The surface covered by this antibody Fv lay on the AraC/XylS-type helix-turn-helix domain of YtdP, an uncharacterized transcriptional regulator from Bacillus subtilis. It ran along a helix rich in aromatic residues, across the acidic turn that follows it, and out to the C-terminus. All structures and outcomes described here were computational predictions, and binding was never measured.

Target sequence: DNIIHIIHHEFESELTLDEIARRLHYNPNYLSSIFKKEMGISFSEYVSSYRHHMAKSWLAETDMAVKDIAEKLKYKNSQNFIRSFKKLEGITPGNYRQQ

Starting design: VH: EVQLVESGGGLVQPGGSLRLSCAASGFLRRIIGMNWVRQAPGKGLEWVGEIKRKAESYTTHYAESVKGRFTISRDDSKNSLYLQMNSLKTEDTAVYYCARLGMPPVRVEGLNSAKDPWGQGTTVTVSS VL: DIVMTQTPLSLSVTPGQPASISCKSSQSLLNFLYITLLNWVLQKPGQSPQRLIYEVSNRLSGVPDRFSGSGSGTDFTLKISRVEAEDVGVYYCMQNVRPITFGQGTKLEIK

Folding the sequences together gives this model.
């Protein structure tokens, strides 16, 4: 619950489960296991999915450049963003925006 | 800015057919998350159905009250959305709106999300 | 289908006074990302509907900050801190986690 709230408000920053565990006064291993048990996926998988959701929203609602979206969502570079997006959606971010 | 204009409403007898159109203007991306919503006289809003974009294979979904009688389609080259209504009943009498309701708006510095576009509606009257 | 139940169905409010509208969903409105897809829509007299609030509490652009949304689970609330004449109309809660459904509407009038 508190972790989800943090992700929704801080997805544009570097997020690690260890850092969140420190902030919430939890053992990181405990937090990791209960997160996966409750969510069905790992913390890193969830953060990636949420960032992907935001990317789709920004592509649809704004004229933000693909490069800027990749940077803002903490992808290593725009090529990594484009590959990841295409793997999940079957089309490039540019094509998604046009469709 | 995106503008939606519905057309094709009119008076039709029960059992008849009518085809509504929704034309989008403005940004080319504007027909994402497109829905038909209707409002009977003096009543609340009722969702009719949706059509997904090409990337989602143009998949459609319908309210149970219209399933099998109404068909939603789109023509991306004309930025247009259509509602084919067959076997019309008196309870289908309503103002019909097209609206983008799927994607949540986002905030981006220097660019604000517009309000969700809704058309002004087109009136369908089904009576003998 | 997810049933959305609003209370009250009608409100009469003195200008400058607060208003509160409740919405209850028959089941969770969380999507697969644990985002709660609860929206508030206003239809002013003679106008098309417009969405005011998305994801429980986020105002769309141009919506005054006297409008606030809150809630969790299946219980949600729209509050207007100081009602103005321009706020009259019918307010609907709407979920879009499944095929869209609306509440019955709450008619807000100025007394």
């Amino acid at each position: 619950d508190n972790i989800i709230h943090i992700i929704h408000h801080e997805f544009e920053s570097e997020l690690t489960l260890d850092e969140i565990a420190r902030r919430l006064h939890y053992n990181p291993n405990y937090l990791s296991s209960i997160f996966k048990k409750e969510m069905g996926i790992s913390f890193s998988e969830y953060v990636s999915s949420y960032r992907h959701h935001m990317a789709k929203s920004w592509l649809a609602e704004t004229d933000m450049a693909v490069k800027d979206i990749a940077e803002k969502l903490k992808y290593k570079n725009s090529q990594n963003f484009i590959r990841s997006f295409k793997k999940l959606e079957g089309i490039t971010p540019g094509n998604y925006r046009q469709q | 800015e995106v503008q939606l204009v519905e057309s094709g409403g009119g008076l039709v007898q029960p059992g008849g057919s009518l085809r509504l159109s929704c034309a989008a203007s403005g940004f080319l991306r504007r027909i994402i998350g497109m829905n038909w919503v209707r409002q009977a006289p003096g009543k609340g809003l009722e969702w009719v159905g949706e059509i997904k974009r090409k990337a989602e294979s143009y998949t459609t979904h319908y309210a149970e009250s219209v399933k099998g009688r109404f068909t939603i389609s789109r023509d991306d080259s004309k930025n247009s959305l259509y509602l084919q209504m067959n076997s019309l009943k008196t309870e289908d009498t309503a103002v019909y709106y097209c609206a983008r309701l799927g994607m949540p708006p986002v905030r981006v510095e220097g660019l604000n999300s517009a309000k969700d576009p809704w058309g002004q509606g087109t009136t369908v009257t089904v009576s003998s | 289908d997810i049933v959305m139940t609003q209370t009250p169905l009608s409100l009469s409010v003195t200008p400058g006074q607060p208003a509160s509208i409740s919405c209850k969903s028959s089941q969770s409105l969380l999507n697969f990302l644990y985002i709660t897809l609860l929206n508030w829509v206003l239809q002013k007299p003679g106008q098309s509907p417009q969405r005011l609030i998305y994801e429980v509490s986020n105002r769309l652009s141009g919506v005054p900050d006297r409008f606030s949304g809150s809630g969790s689970g299946t219980d949600f609330t729209l509050k207007i801190s100081r009602v103005e004449a321009e706020d009259v109309g019918v307010y609907y809660c709407m979920q879009n986690v499944r095929p869209i459904t609306f509440g019955q509407g709450t008619k807000l009038e100025i007394k």

Binder residues carry the prefix H: (heavy chain) or L: (light chain), target residues carry none, and numbering is sequential along each chain. Initially, L:Leu33 and L:Ile35 of CDR-L1 lay against Tyr50 and His53. In CDR-H3, H:Val106 and H:Val108 covered Trp58, and H:Arg100 formed a salt bridge with Glu61. H:Arg29 of CDR-H1 paired with Asp63, while CDR-H2 met Tyr96 and Gln99.

Trial 1 put isoleucine in place of both H:Gly33 and H:Val106, and lysine in place of H:Arg107; the predicted complex was about as stable as before. H:Ile106 kept Trp58 but exchanged Glu61 for Met54 and Ser57, apparently an even trade. The other two positions made little or no contact, and the starting design was retained.

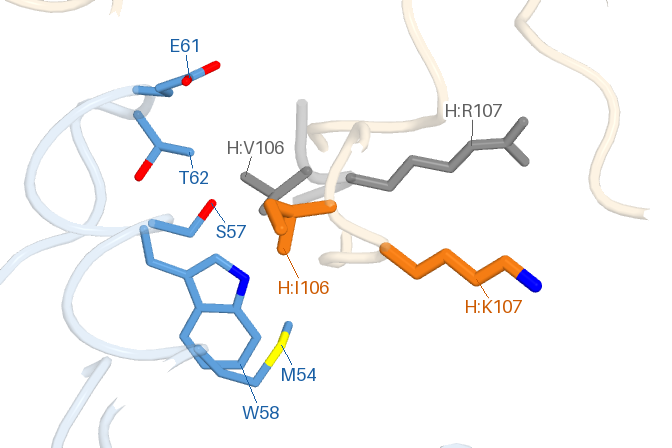
Isoleucine in place of H:Val106 and lysine in place of H:Arg107 near Met54, Trp58 and Glu61, with old side chains gray, new ones orange and target residues blue. Each close-up shows one of several predicted models, with close polar atoms joined by dashes; the description keeps to bonds found in a majority of the models.

In trial 2, the variant with asparagine in place of H:Ile32 and histidine in place of both H:Pro104 and L:Tyr34 ranked about level with the starting design for predicted binding. H:His104 hydrogen-bonded to Ser57, the H:Asn32 backbone bonded to Glu61, and L:His34 added Ile4 to its Met39 contact. Lost CDR-H3 packing against Trp58 and Met64 may have offset these gains.

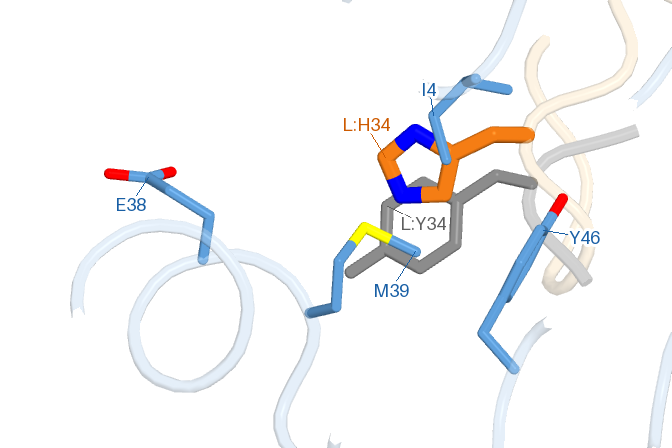
Histidine in place of L:Tyr34, near Ile4, Met39 and Tyr46.

According to the model, tyrosine in place of H:Arg29 and asparagine in place of H:Val106 (trial 3) slightly decreased binding. The H:Arg29 salt bridge to Asp63 disappeared, and the antibody docked differently, with H:Asn106 bonded to the Arg97 backbone. A polar amide probably suited the Trp58 ring less well than valine had.

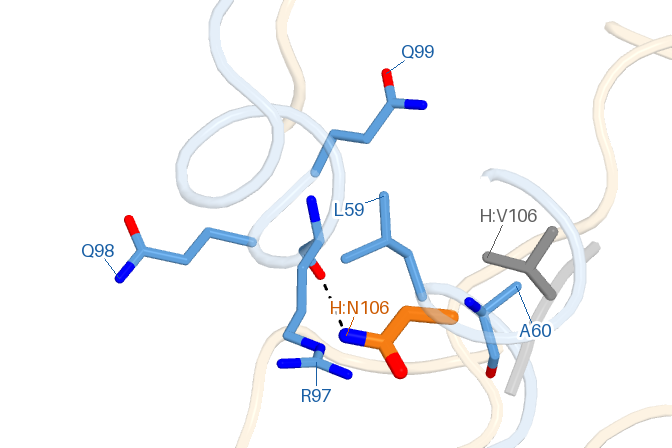
Asparagine in place of H:Val106, near Ala60 and Arg97, with the old binder overlaid on the new pose.

With proline in place of H:Met103 and tyrosine in place of H:Leu111 (trial 4), the complex was predicted to be slightly more stable. Tyrosine rested against Thr62 as leucine had, and proline gave up a marginal contact with Ser57, so the contacts did not explain the gain. Both CDR-H3 substitutions were carried forward.

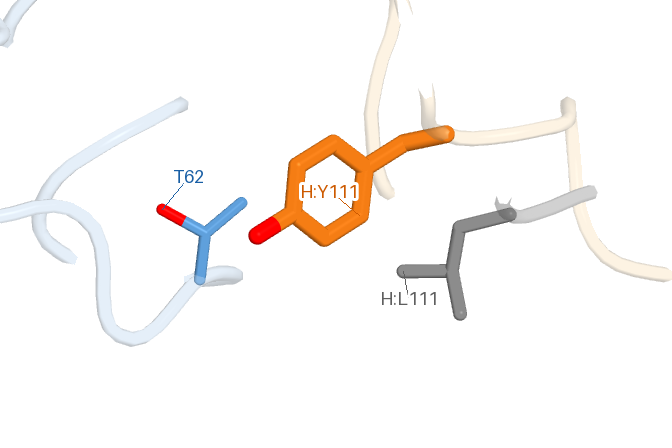
Tyrosine in place of H:Leu111, near Thr62, with the old binder overlaid on the new pose.

Trial 5 combined tyrosine in place of both H:Lys54 and H:Pro105 with tryptophan in place of L:Leu33, and ranked below the best design so far for predicted binding. Tryptophan kept leucine's contacts and added a hydrogen bond to His53, but its bulk may have contributed to a shift that drew L:Ile35 off Tyr50 and H:Val108 off Trp58. H:Tyr54 also lacked the lysine's backbone bond to Gln99.

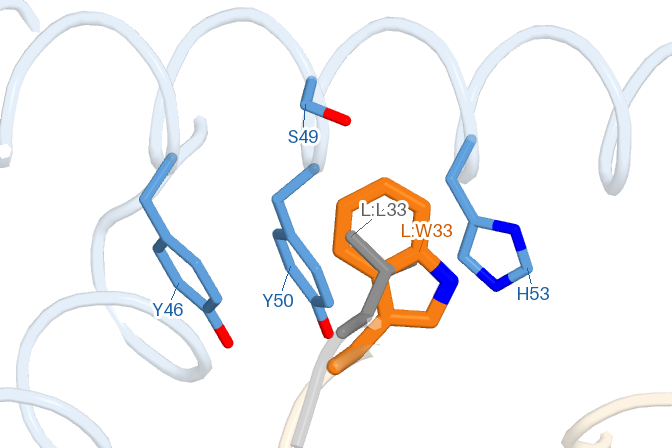
Tryptophan in place of L:Leu33, near Tyr46, Tyr50 and His53.

Valine in place of H:Arg30 and serine in place of L:Ile35 (trial 6) left modelled binding essentially unaffected. Valine gave up the arginine's bonds to Thr62 and Asp63, and serine no longer reached Tyr50. As the antibody shifted, H:Leu28 settled against Thr62 and H:Arg29 against Arg97, perhaps compensating.

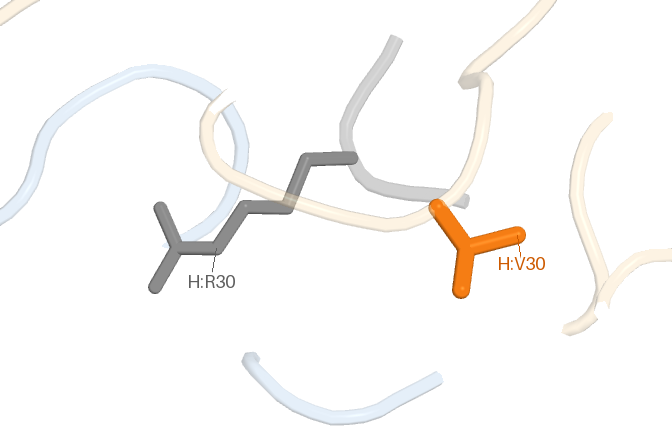
Valine in place of H:Arg30, with the old binder overlaid on the new pose and no target residue near enough to draw.

With isoleucine in place of H:Glu56, tyrosine in place of H:Arg100 and arginine in place of L:Leu33 (trial 7), the predicted complex was far less stable. The antibody could not be placed reliably, so its new contacts were unknown. The original residues had supplied, respectively, a hydrogen bond to Tyr96, the Glu61 salt bridge and nonpolar packing against Tyr50 and His53; losing any could have mattered.

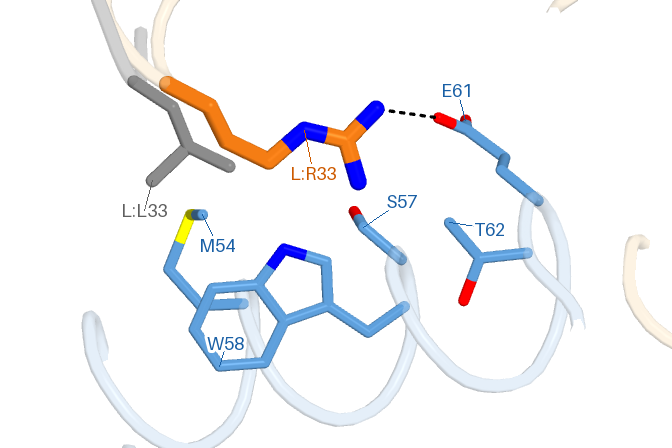
Arginine in place of L:Leu33, with Met54, Trp58 and Glu61 drawn and the old binder overlaid on the new pose.

In trial 8, leucine in place of H:Tyr111 and aspartate in place of L:Asn31 roughly matched the best design so far for predicted binding. The restored leucine lay against Glu61 instead of Thr62, and the light-chain position had no lasting contact in either form. Tyrosine therefore seemed dispensable at H:111.

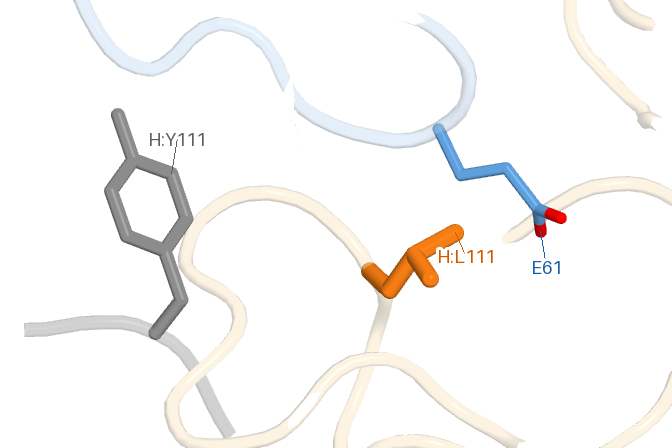
Leucine in place of H:Tyr111, near Glu61, with the old binder overlaid on the new pose.

According to the model, lysine in place of H:Arg107 and arginine in place of L:Tyr34 (trial 9) had little effect on binding. Lysine lost the hydrogen bond to Tyr50. L:Arg34 kept Met39, reached Ile4 and bonded to the Glu38 backbone, so its long stem and polar tip plausibly stood in for tyrosine.

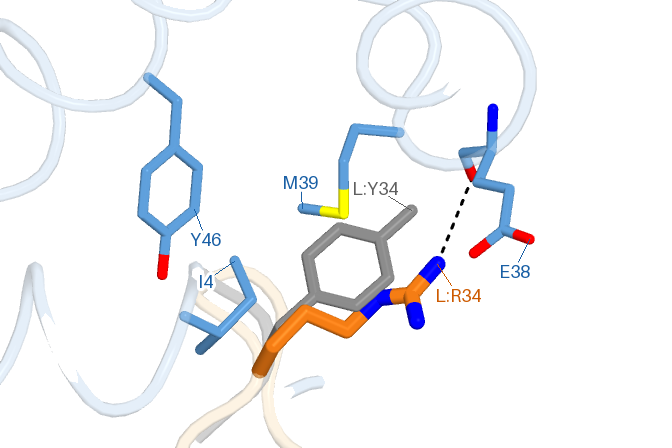
Arginine in place of L:Tyr34, near Ile4, Glu38 and Met39.

Trial 10 put asparagine in place of H:Ile32, methionine in place of H:Val108 and glutamine in place of L:Tyr34, and the predicted complex was less stable. H:Asn32 traded packing against Ala60 for a backbone bond to Glu61, H:Met108 moved from Trp58 to Met64, and L:Gln34 stayed on Met39. Poorer nonpolar packing was a possible cause, although H:Val108 had left Trp58 without evident cost in trials 8 and 9.

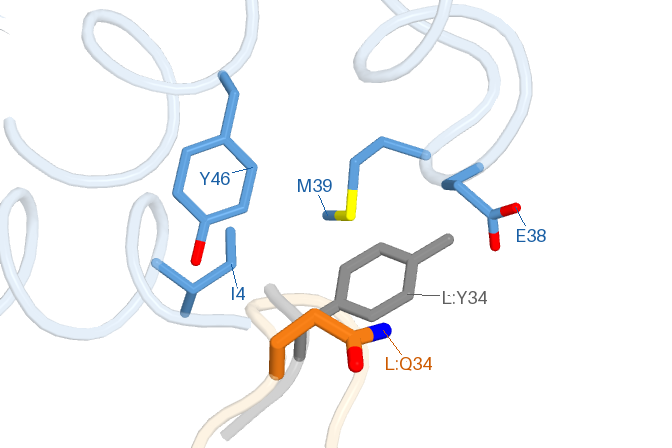
Glutamine in place of L:Tyr34, near Ile4, Met39 and Tyr46.

Benchmarked against the best design so far, the variant with leucine in place of H:Ile32 and glycine in place of L:Tyr34 (trial 11) ranked lower for predicted binding. H:Leu32 only grazed Ala60, where isoleucine had packed, and glycine had no side chain to lay against Met39. That loss, or a more flexible CDR-L1, may have been responsible.

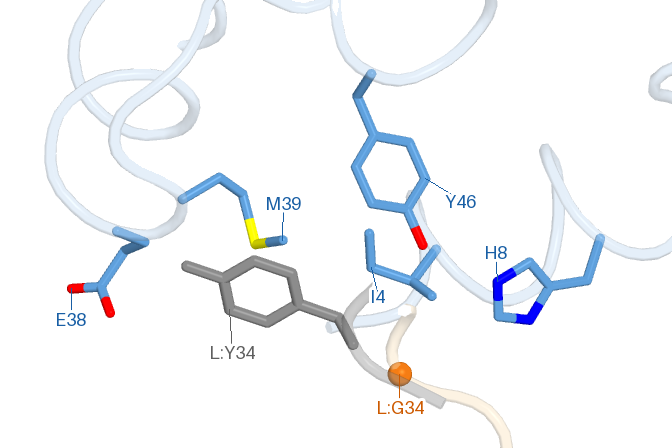
Glycine in place of L:Tyr34, near Ile4, His8 and Met39.

Serine in place of H:Arg29, with asparagine in place of both H:Ile31 and L:Leu33 (trial 12), greatly decreased modelled binding. No dependable docking emerged. The two heavy-chain residues had made only glancing contacts, whereas L:Leu33 had sat against Ser49, Tyr50 and His53, making a polar side chain at that site the likeliest cause.

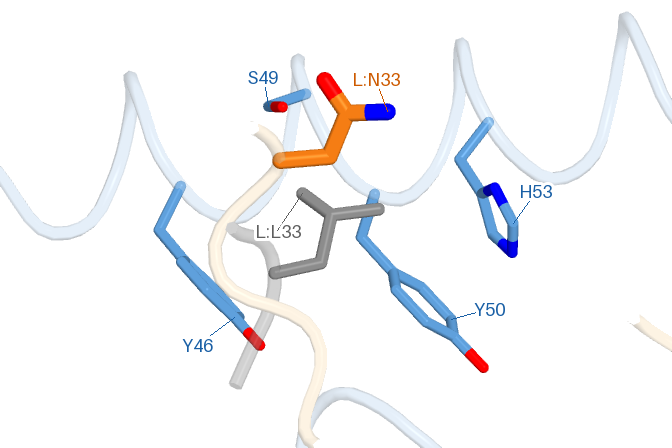
Asparagine in place of L:Leu33, with Ser49, Tyr50 and His53 drawn.

With valine in place of H:Arg30, tyrosine in place of H:Ile31 and leucine in place of L:Ile35 (trial 13), the complex was predicted to be less stable. H:Tyr31 spread over Leu59, Ala60 and Glu61, while the H:Arg30 salt bridge to Asp63 was lost and L:Leu35 moved from Tyr50 to His8. Trial 6 had tolerated similar losses, which suggested that the new tyrosine or leucine fitted poorly.

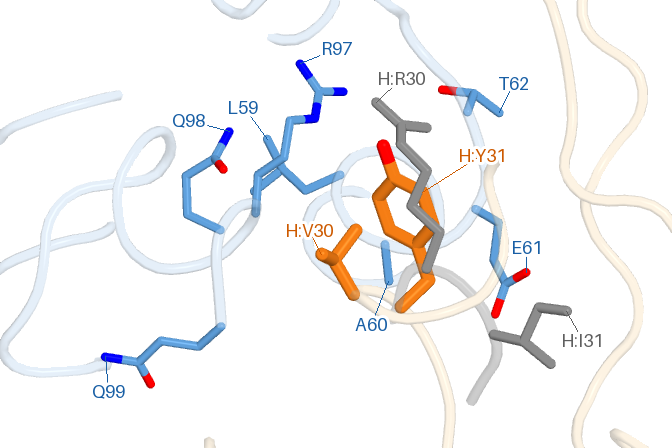
Valine in place of H:Arg30 and tyrosine in place of H:Ile31, near Ala60, Glu61 and Arg97.

In trial 14, proline in place of H:Arg107 and arginine in place of L:Tyr34 ranked below the best design so far for predicted binding. L:Arg34 again engaged Glu38 and Met39, but Tyr50 lost both the H:Arg107 hydrogen bond and its contact with L:Ile35. This variant differed from that of trial 9 only in having proline rather than lysine at H:107, so proline's restricted backbone probably disturbed the loop.

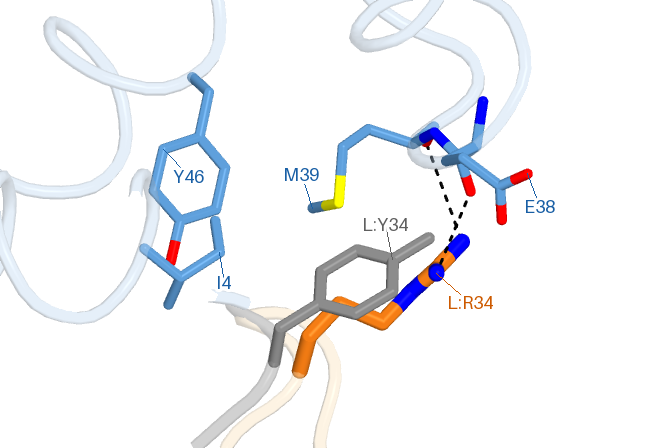
Arginine in place of L:Tyr34, near Glu38, Met39 and Tyr46.

According to the model, lysine in place of H:Ile31 and tryptophan in place of H:Val108 (trial 15) probably decreased binding. Both enlarged their footprints: H:Lys31 ran along the target's C-terminus, and H:Trp108 added Phe11, Glu12 and Met64 to Trp58 and Lys72. The cost may have arisen elsewhere, as H:Arg53 stopped packing against Tyr96 and approached the similarly charged Lys56.

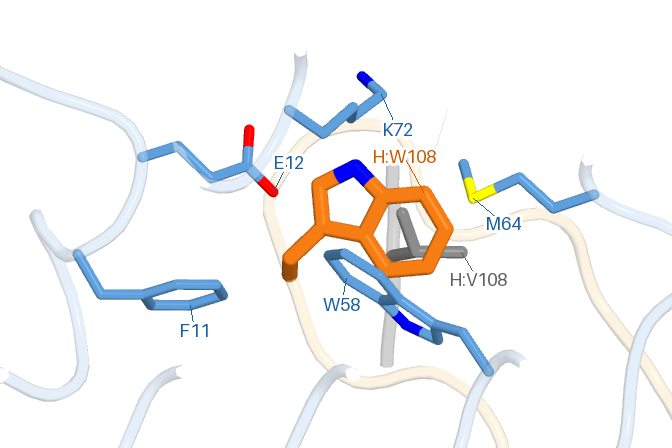
Tryptophan in place of H:Val108, near Phe11, Trp58 and Met64.

Trial 16 put glutamine in place of H:Arg29, tryptophan in place of L:Leu33 and leucine in place of L:Ile35, and the predicted complex was less stable. H:Gln29 made no lasting contact. L:Trp33 occupied the leucine's site, but the antibody shifted and L:Leu35 left Tyr50 for His8. As in trial 5, the large ring may have unsettled its neighbors.

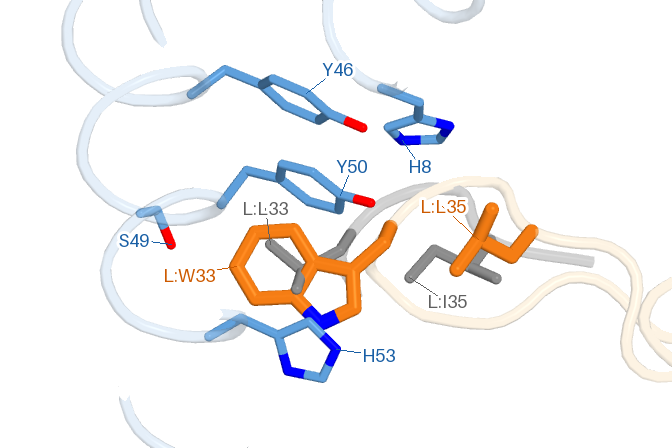
Tryptophan in place of L:Leu33 and leucine in place of L:Ile35, near His8, Tyr50 and His53.

The variant with tyrosine in place of L:Phe32 and arginine in place of L:Tyr34 (trial 17) ranked about equally with the best design so far for predicted binding. L:Tyr32 merely brushed His53. L:Arg34 kept Met39 and added Ile4, Glu38 and a salt bridge to Asp1, which may have been worth little at an exposed chain end.

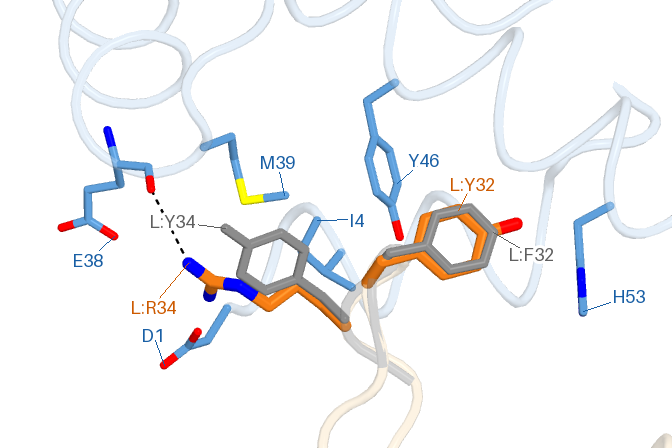
Tyrosine in place of L:Phe32 and arginine in place of L:Tyr34, near Asp1, Met39 and His53.

Proline in place of H:Val106 and lysine in place of H:Asn112 (trial 18) increased modelled binding. H:Pro106 exchanged Glu61 and Thr62 for Met54, stayed against Trp58 and gained a backbone hydrogen bond to it. H:Lys112 bonded to Asp63 through its backbone, where asparagine had made no lasting contact, and H:Tyr111 bonded to Asp68. A better-fitting CDR-H3 backbone was a plausible explanation, and both substitutions were carried forward.

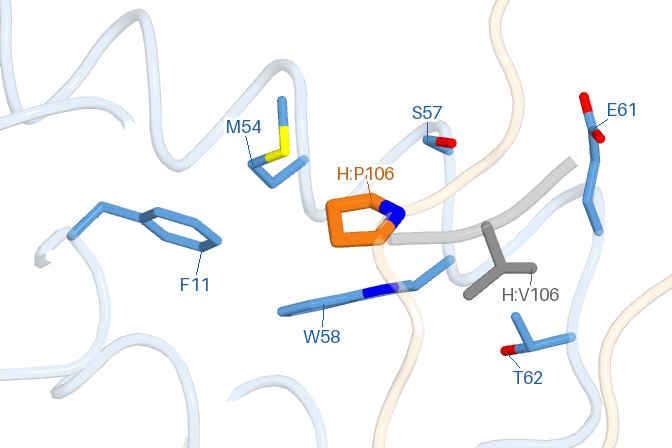
Proline in place of H:Val106, near Met54, Trp58 and Glu61.

With leucine in place of H:Ile32, threonine in place of H:Ser113 and asparagine in place of L:Phe32 (trial 19), the predicted complex was more stable. H:Leu32 added Ala60 to its Glu61 contact, while H:Thr113 left Thr62 and L:Asn32 lost a faint contact with His53. The antibody shifted, and H:Arg29 paired with Asp63. A better seating of CDR-H1 may have helped, but leucine could not be credited alone, and it had accompanied a decline in trial 11. All three substitutions were kept.

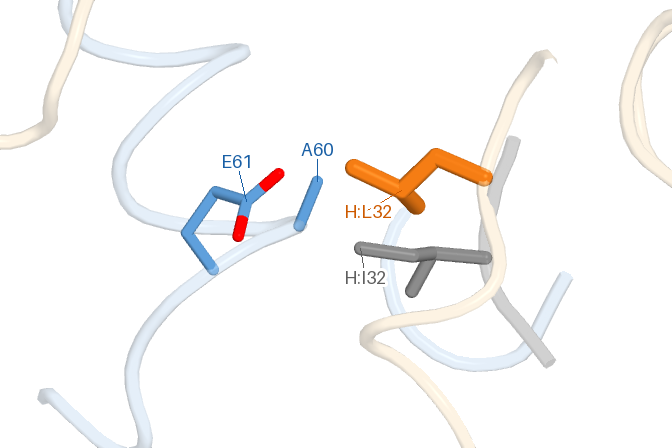
Leucine in place of H:Ile32, near Ala60 and Glu61.

The best design overall combined the substitutions of trials 4, 18 and 19. It ranked far above the starting design for predicted binding, and its interface was modelled with moderate confidence.

Final design: VH: EVQLVESGGGLVQPGGSLRLSCAASGFLRRILGMNWVRQAPGKGLEWVGEIKRKAESYTTHYAESVKGRFTISRDDSKNSLYLQMNSLKTEDTAVYYCARLGPPPPRVEGYKTAKDPWGQGTTVTVSS VL: DIVMTQTPLSLSVTPGQPASISCKSSQSLLNNLYITLLNWVLQKPGQSPQRLIYEVSNRLSGVPDRFSGSGSGTDFTLKISRVEAEDVGVYYCMQNVRPITFGQGTKLEIK

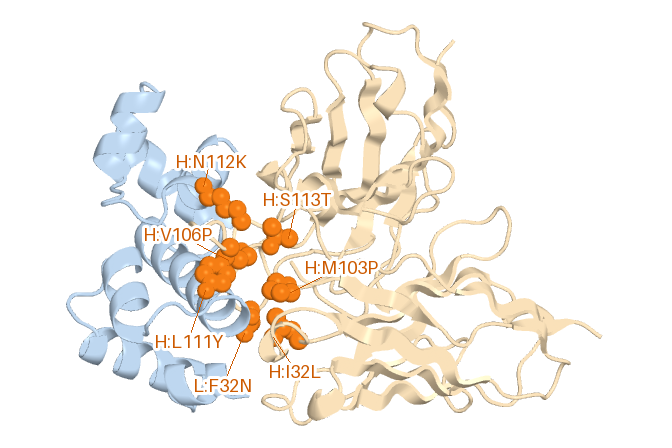
The whole final complex, with the target pale blue, the binder pale orange and side chains that differ from the start as orange spheres.

Along the aromatic helix, the predictions favored a medium-sized aliphatic residue at L:33, beside Ser49 and His53. Every variant with tryptophan, arginine or asparagine there declined, the charged and polar ones most, although each carried other substitutions. Next to it, L:34 accommodated tyrosine, histidine or arginine, whereas glycine and glutamine appeared only in poorer variants. Tyr50 was held by L:Ile35 and H:Arg107, where serine and lysine, respectively, were tolerated.

Around Trp58 and the acidic turn, the predictions favored compact nonpolar side chains (H:Pro106, H:Val108 and H:Leu32), backbone hydrogen bonds from CDR-H3, and arginines facing Glu61 (H:Arg100) and, less critically, Asp63 (H:Arg29). They argued against proline at H:107 and, more tentatively, against asparagine at H:106, larger residues at H:108 and replacing H:Ile31. On this surface, the fit of the loops appeared to matter more for predicted binding than extra contacts from bigger side chains.